Engineer: Which surface does this nanobody cover? The target is the NET domain of bromodomain-containing protein C631.02 from Schizosaccharomyces pombe.

Target: RSLSVDIYPPITYEMQNELAEQCNYLSADQLSHVAEILRAALPHLRNTDEIEIDVSAMPPDVFYKVYYYVCKGDEIGAEAL

Starting binder: EVQLVESGGGLVQPGGSLTLSCAASGFAFSDYDFAWYRQAPGKKRELVAYIDTGGDAFYMKSVKGRFTISRDNAKNSVYLQMNSLRAEDTAVYYCAALRYPRYRTYWGQGTLVTVSS

Modelled complex:
Amino acid sequence: RSLSVDIYPPITYEMQNELAEQCNYLSADQLSHVAEILRAALPHLRNTDEIEIDVSAMPPDVFYKVYYYVCKGDEIGAEAL
Amino acid sequence: EVQLVESGGGLVQPGGSLTLSCAASGFAFSDYDFAWYRQAPGKKRELVAYIDTGGDAFYMKSVKGRFTISRDNAKNSVYLQMNSLRAEDTAVYYCAALRYPRYRTYWGQGTLVTVSS
């Protein structure tokens, strides 16, 4: 059995800086959604009591989900239920 | 009526410690995530720390290792323990209650923390 794993483009320094800057200023609605993404993607980190939000340490699939939501976000935004 | 009331702010020297508290009422506290934000004069409000309903905490890099967010569902309260304070931590600190996706976010009025010699 062969699983095709999503192939993510290389994450650039510019993308990381953009996301890191935007993460400082997340609205409460954006933060709630980002936290849901992180919680779903990082259940193995629940054995650690504290999680640093460090964009350079995100696995690629997590990074792209957060990055597209935060930086390339839907112009309709998260408030559109 | 929903209320979030922050307290514990004050003047502290660099390297000092403070504990902020956020007392919540008027909603099902245990169903909400909580975050602390801060706003320094002339700057945008920024995220500091976040805690989910299960008690997992998330920190911005600037405070990781110095600040600890916690919650006590029995007391309907959220805390921010701030250690090794620096001048750049000077800000008004706000508590926010969050419940994604369909619930309104609630905000407190803020408590001022000043770190100065």
């Amino acid at each position: 059995r062969s699983l095709s794993v999503d192939i993510y483009p290389p994450i650039t320094y510019e993308m990381q800086n953009e996301l890191a800057e935007q993460c400082n200023y997340l609205s409460a609605d954006q933060l709630s959604h980002v936290a849901e993404i992180l919680r779903a993607a990082l259940p193995h980190l629940r054995n650690t009591d504290e999680i640093e939000i460090d964009v350079s340490a995100m696995p690629p699939d997590v990074f792209y989900k957060v990055y597209y939501y935060v930086c390339k976000g839907d112009e309709i935004g998260a408030e559109a239920l | 009526e929903v209320q979030l009331v922050e307290s514990g702010g004050g003047l502290v020297q660099p390297g000092g410690s403070l504990t902020l508290s956020c007392a919540a009422s008027g909603f099902a506290f245990s169903d909400y995530d909580f975050a602390w934000y801060r706003q320094a004069p002339g700057k945008k409000r920024e995220l500091v720390a976040y805690i989910d309903t299960g008690g997992d905490a998330f920190y911005m890099k600037s405070v990781k290792g110095r600040f600890t967010i916690s919650r006590d569902n029995a007391k309907n309260s959220v805390y921010l323990q701030m250690n090794s304070l620096r001048a750049e931590d000077t800000a008004v600190y706000y508590c926010a209650a969050l419940r994604y996706p369909r619930y309104r976010t609630y905000w407190g009025q803020g408590t001022l923390v000043t770190v100065s010699s």

Analyst: Numbering each chain sequentially, it covers a largely helical face from target C23 to R39 and pairs its CDR2 backbone with the target strand from E50 to I53. All structures and binding effects here are computed, not measured.

Engineer: How would binding shift if the binder took on A57→K/F58→I?

Analyst: It would probably not shift, so the parent sequence stays. In CDR2, K57 adds a salt bridge and a backbone hydrogen bond with target D49, while I58 trades target L38 for A35. Binder M60 loses target C23 and N24, perhaps cancelling the gain.

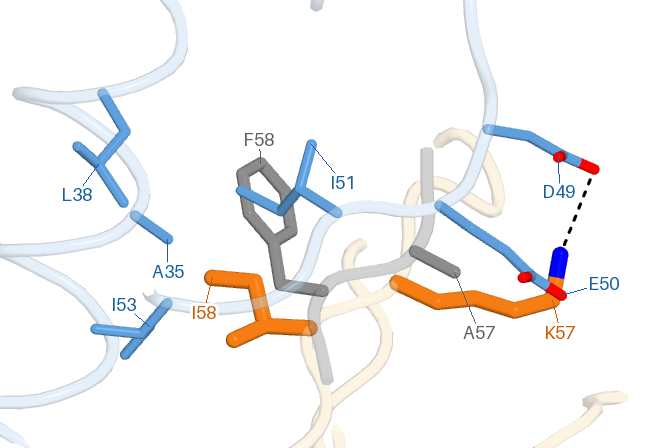
A57→K/F58→I beside target A35, L38 and D49, with old side chains gray, new ones orange and target residues blue. In every panel, a dashed line is a polar contact in that particular model; only those that persist from model to model count as bonds in the text.

Engineer: What is the expected effect of Y100→R/R102→S?

Analyst: Weaker predicted binding, so neither is kept. In CDR3, Y100 rests against target S32 and H33, and R102 grazes target L81. The mutant has no reliable pose, so its contacts cannot explain the decline.

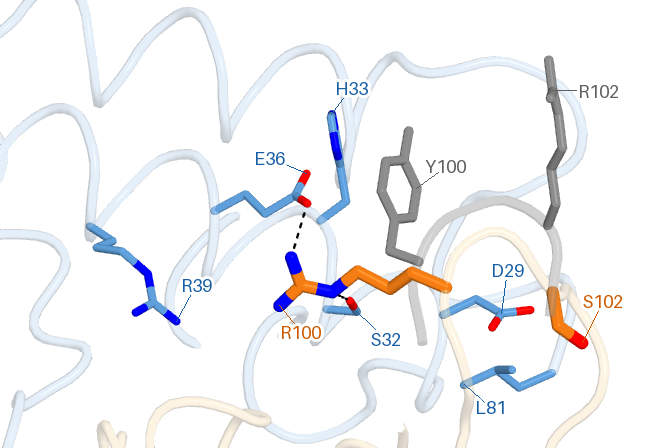
Y100→R/R102→S beside target S32, H33 and L81.

Engineer: Would skipping A57→K/F58→I/Y100→R/P101→G mean missing a better binder?

Analyst: Yes, predicted binding is far stronger, and this becomes the parent sequence. The pose shifts: binder K57 again engages target D49, and I58 meets target L31 and I53. Position 100 moves from target S32 and H33 to A28 and D29, and the backbone of binder G101 hydrogen-bonds to that aspartate. Glycine offers flexibility and an amide hydrogen that proline lacks, which may help, but no mutant isolates it.

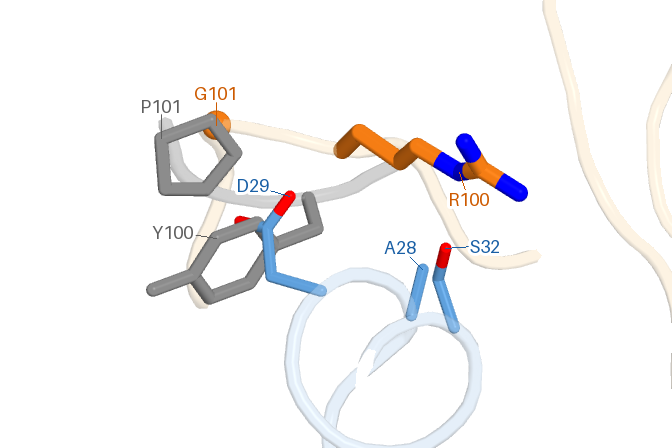
Y100→R/P101→G beside target A28, D29 and S32, with the old binder laid onto the new pose.

Engineer: How would binding respond to D56→N/L98→D/R102→E/R104→K?

Analyst: It would likely weaken, so the parent sequence stays. In CDR2, N56 forfeits a salt bridge with target R39, although D98 in CDR3 gains a hydrogen bond to the backbone of target A28. Binder E102 grazes target D29, and K104 has no stable contact. Extra negative charge near that aspartate may be unfavorable.

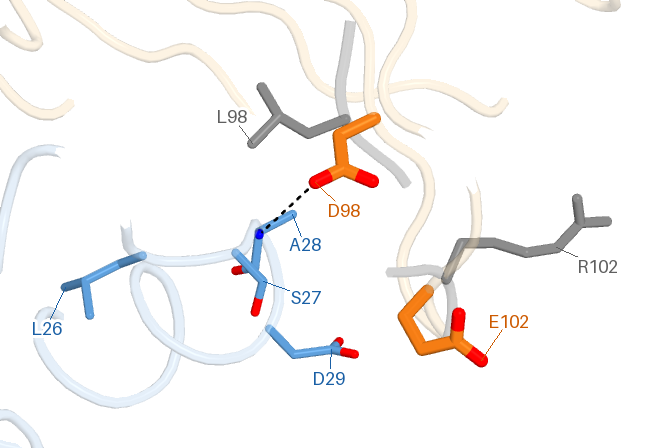
L98→D/R102→E beside target A28 and D29.

Engineer: What should I expect from D56→N/L98→E?

Analyst: Little predicted change, and neither is adopted. The bridge to target R39 goes again, while binder E98 contacts target S27 and hydrogen-bonds to the A28 backbone. These effects may balance, and an acid at 98 appears tolerable.

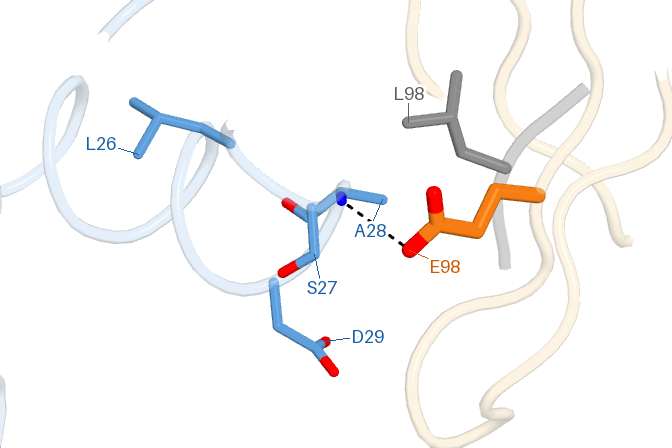
L98→E beside target S27 and A28.

Engineer: If I drop F34→M/D56→N/L98→G/R104→K, do I miss an improvement?

Analyst: No, drop it; predicted binding declines. Binder N56 loses the bridge to target R39, and G98 has no side chain to rest against target A28. Binder positions 34 and 104 make no lasting contact before or after. The lost packing could matter, though it is not isolated.

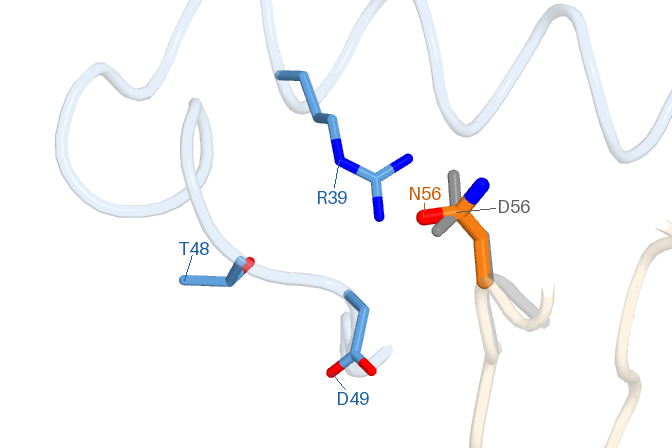
D56→N beside target R39, T48 and D49.

Engineer: How would binding move with R100→Q/R104→F?

Analyst: It would probably hold level, leaving the parent sequence in place. Binder Q100 touches target A28 and D29 as arginine does, suggesting that a positive charge is dispensable there. Binder position 104 still has no steady partner.

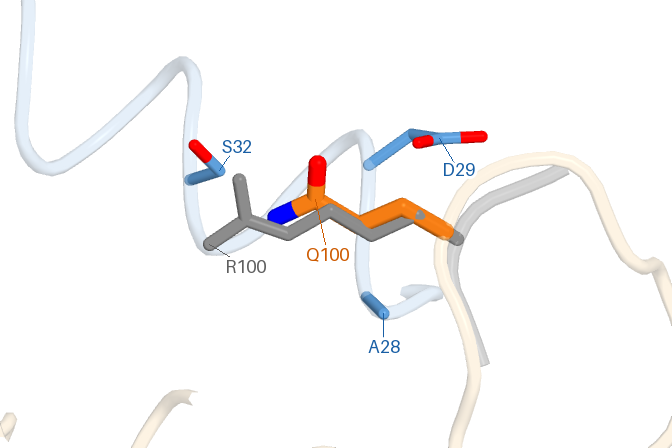
R100→Q beside target A28 and D29.

Engineer: Briefly, what is expected of D56→E/K57→H/Y59→M/R100→L?

Analyst: Predicted binding falls sharply, so it is set aside. In the parent sequence, D56 bridges to target R39, K57 and Y59 pair with the target strand, and R100 meets target A28 and D29. Disturbing them together may undo that anchoring, but no dependable pose emerges to show how.

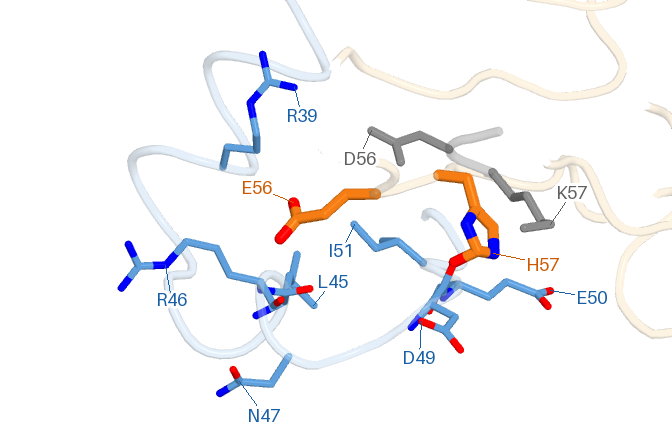
D56→E/K57→H beside target R39, D49, E50 and I51.

Engineer: Would leaving out Y50→V/T105→K cost me a better binder?

Analyst: Yes, it is predicted to bind slightly better and becomes the parent sequence. In CDR2, valine preserves tyrosine's contact with target L31. In CDR3, K105 hydrogen-bonds to the backbone of target L26, where threonine has no stable contact, so lysine's reach may help.

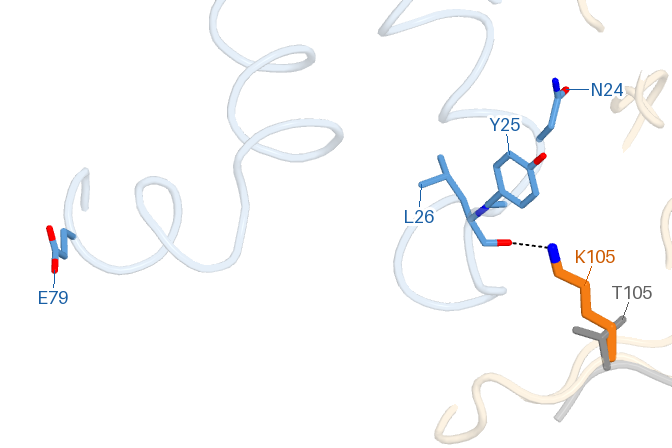
T105→K beside target N24, Y25 and L26.

Engineer: What would F34→M/K105→T do to binding?

Analyst: It is predicted to weaken, so K105 stays. Threonine gives up the bond to target L26, supporting a role for lysine. Binder M34 makes no steady target contact, but an effect on the nanobody's core remains possible.

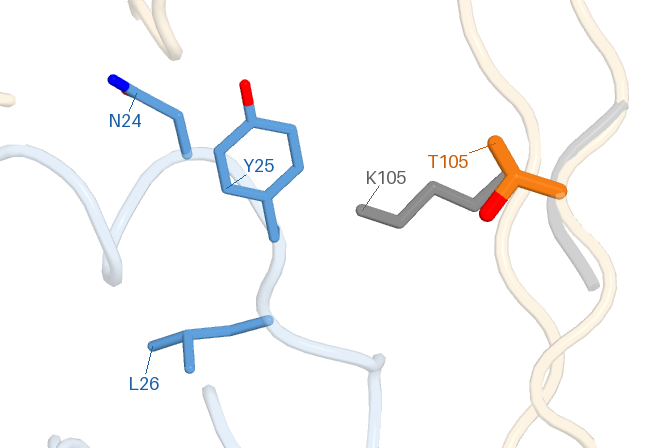
K105→T beside target N24, Y25 and L26.

Engineer: What is the expected effect of D56→N/R100→N?

Analyst: It is expected to diminish binding and is not kept. Binder N56 loses the bridge to target R39, and the shorter N100 retains target D29 but loses A28. Since D56→N also occurs in a neutral mutant, reduced reach at 100 may contribute.

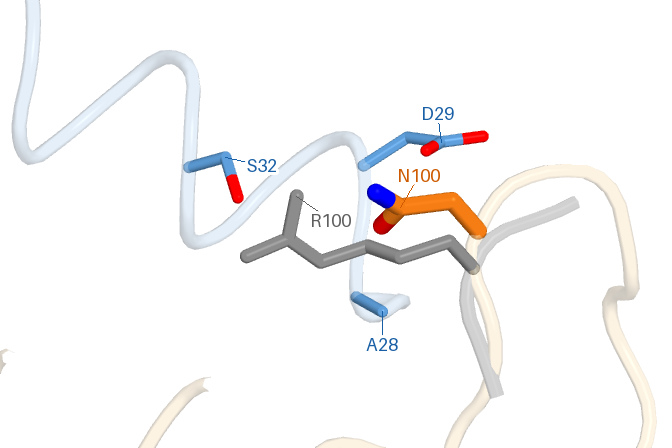
R100→N beside target A28 and D29.

Engineer: Would I miss a gain by dropping D33→V/R100→V/Y103→S/K105→V?

Analyst: No, modelled binding declines, so the parent sequence stands. V33 in CDR1 settles against target A28, but binder V100 only brushes target A28 and D29, and V105 cannot hydrogen-bond to target L26. Binder position 103 stays unengaged. Valine seems too short at 100 and 105.

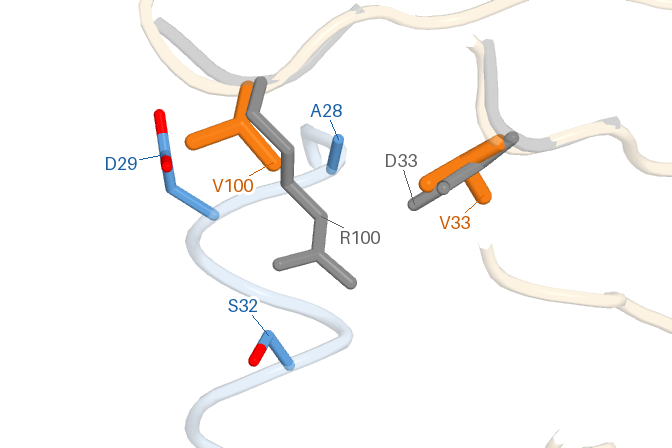
D33→V/R100→V beside target A28, D29 and S32.

Engineer: How would binding shift with K57→P/K105→T?

Analyst: It is predicted to weaken greatly, so both lysines stay. Binder P57 keeps the backbone bond with target I51 but, lacking a charge and an amide hydrogen, loses both links to target D49. Binder D56 now sits near that like charge, and the bond to target L26 disappears. The other K105→T mutant suffers less, which points toward proline.

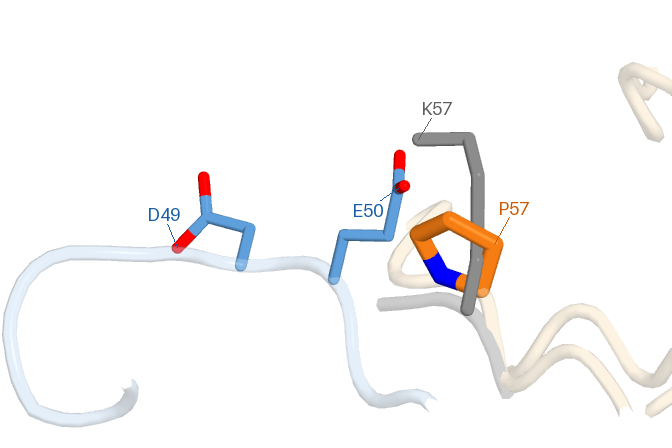
K57→P beside target D49 and E50.

Engineer: What should I expect from V50→F/Y103→S?

Analyst: Slightly enhanced predicted binding, making this the parent sequence. Binder F50 covers target A28 as well as L31, while S103 only skims target S27, E79 and L81. Binder D33, L47 and I58 also gain contacts on the helix, so fuller hydrophobic packing is a plausible reason.

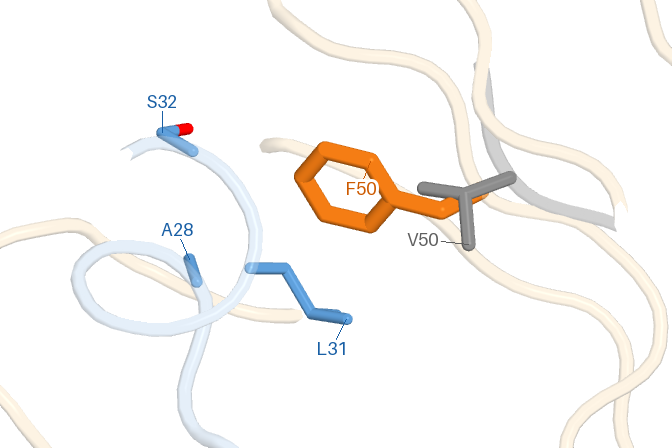
V50→F beside target A28, L31 and S32.

Engineer: Would omitting F50→Y/D56→N/S103→Y/R104→K mean missing a better binder?

Analyst: No, it is predicted to bind about the same and is not adopted. Binder Y50 keeps target L31 but loses A28, while N56 exchanges contact with target D49 for a hydrogen bond to R39, possibly compensating. Binder Y103 and K104 make little or no contact.

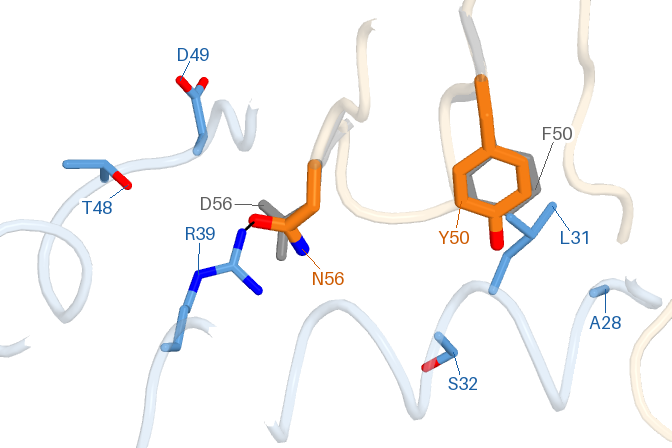
F50→Y/D56→N beside target A28, L31, R39 and D49.

Engineer: Which design comes out best overall?

Analyst: The one carrying Y50→F/A57→K/F58→I/Y100→R/P101→G/Y103→S/T105→K. It is predicted to bind far better than the start, with a confidently modelled interface.

Final binder: EVQLVESGGGLVQPGGSLTLSCAASGFAFSDYDFAWYRQAPGKKRELVAFIDTGGDKIYMKSVKGRFTISRDNAKNSVYLQMNSLRAEDTAVYYCAALRRGRSRKYWGQGTLVTVSS

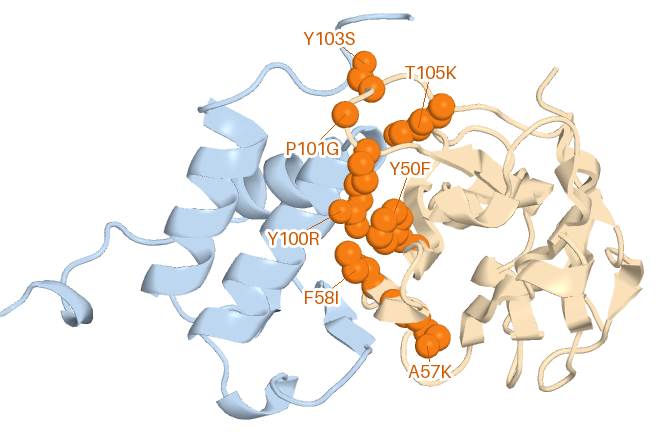
The final complex, with the target pale blue, the binder pale orange and side chains that differ from the start as orange spheres.

Engineer: What does this target want from a binder?

Analyst: The predictions favor backbone pairing from binder K57, Y59 and K61 along target D49 to I53, with binder lysines 57, 64 and 61 meeting target acids D49, E50 and D54. Hydrophobic side chains at binder 47, 50 and 58 suit the target patch of A28, L31 and A35.

In CDR3, they favor a long polar side chain at 100, glycine at 101 beside target D29, and lysine at 105 reaching the target L26 backbone. They argue against proline at 57, short side chains at 100 or 105, and several added acids in CDR3. Because the substitutions come in groups, each preference remains an inference.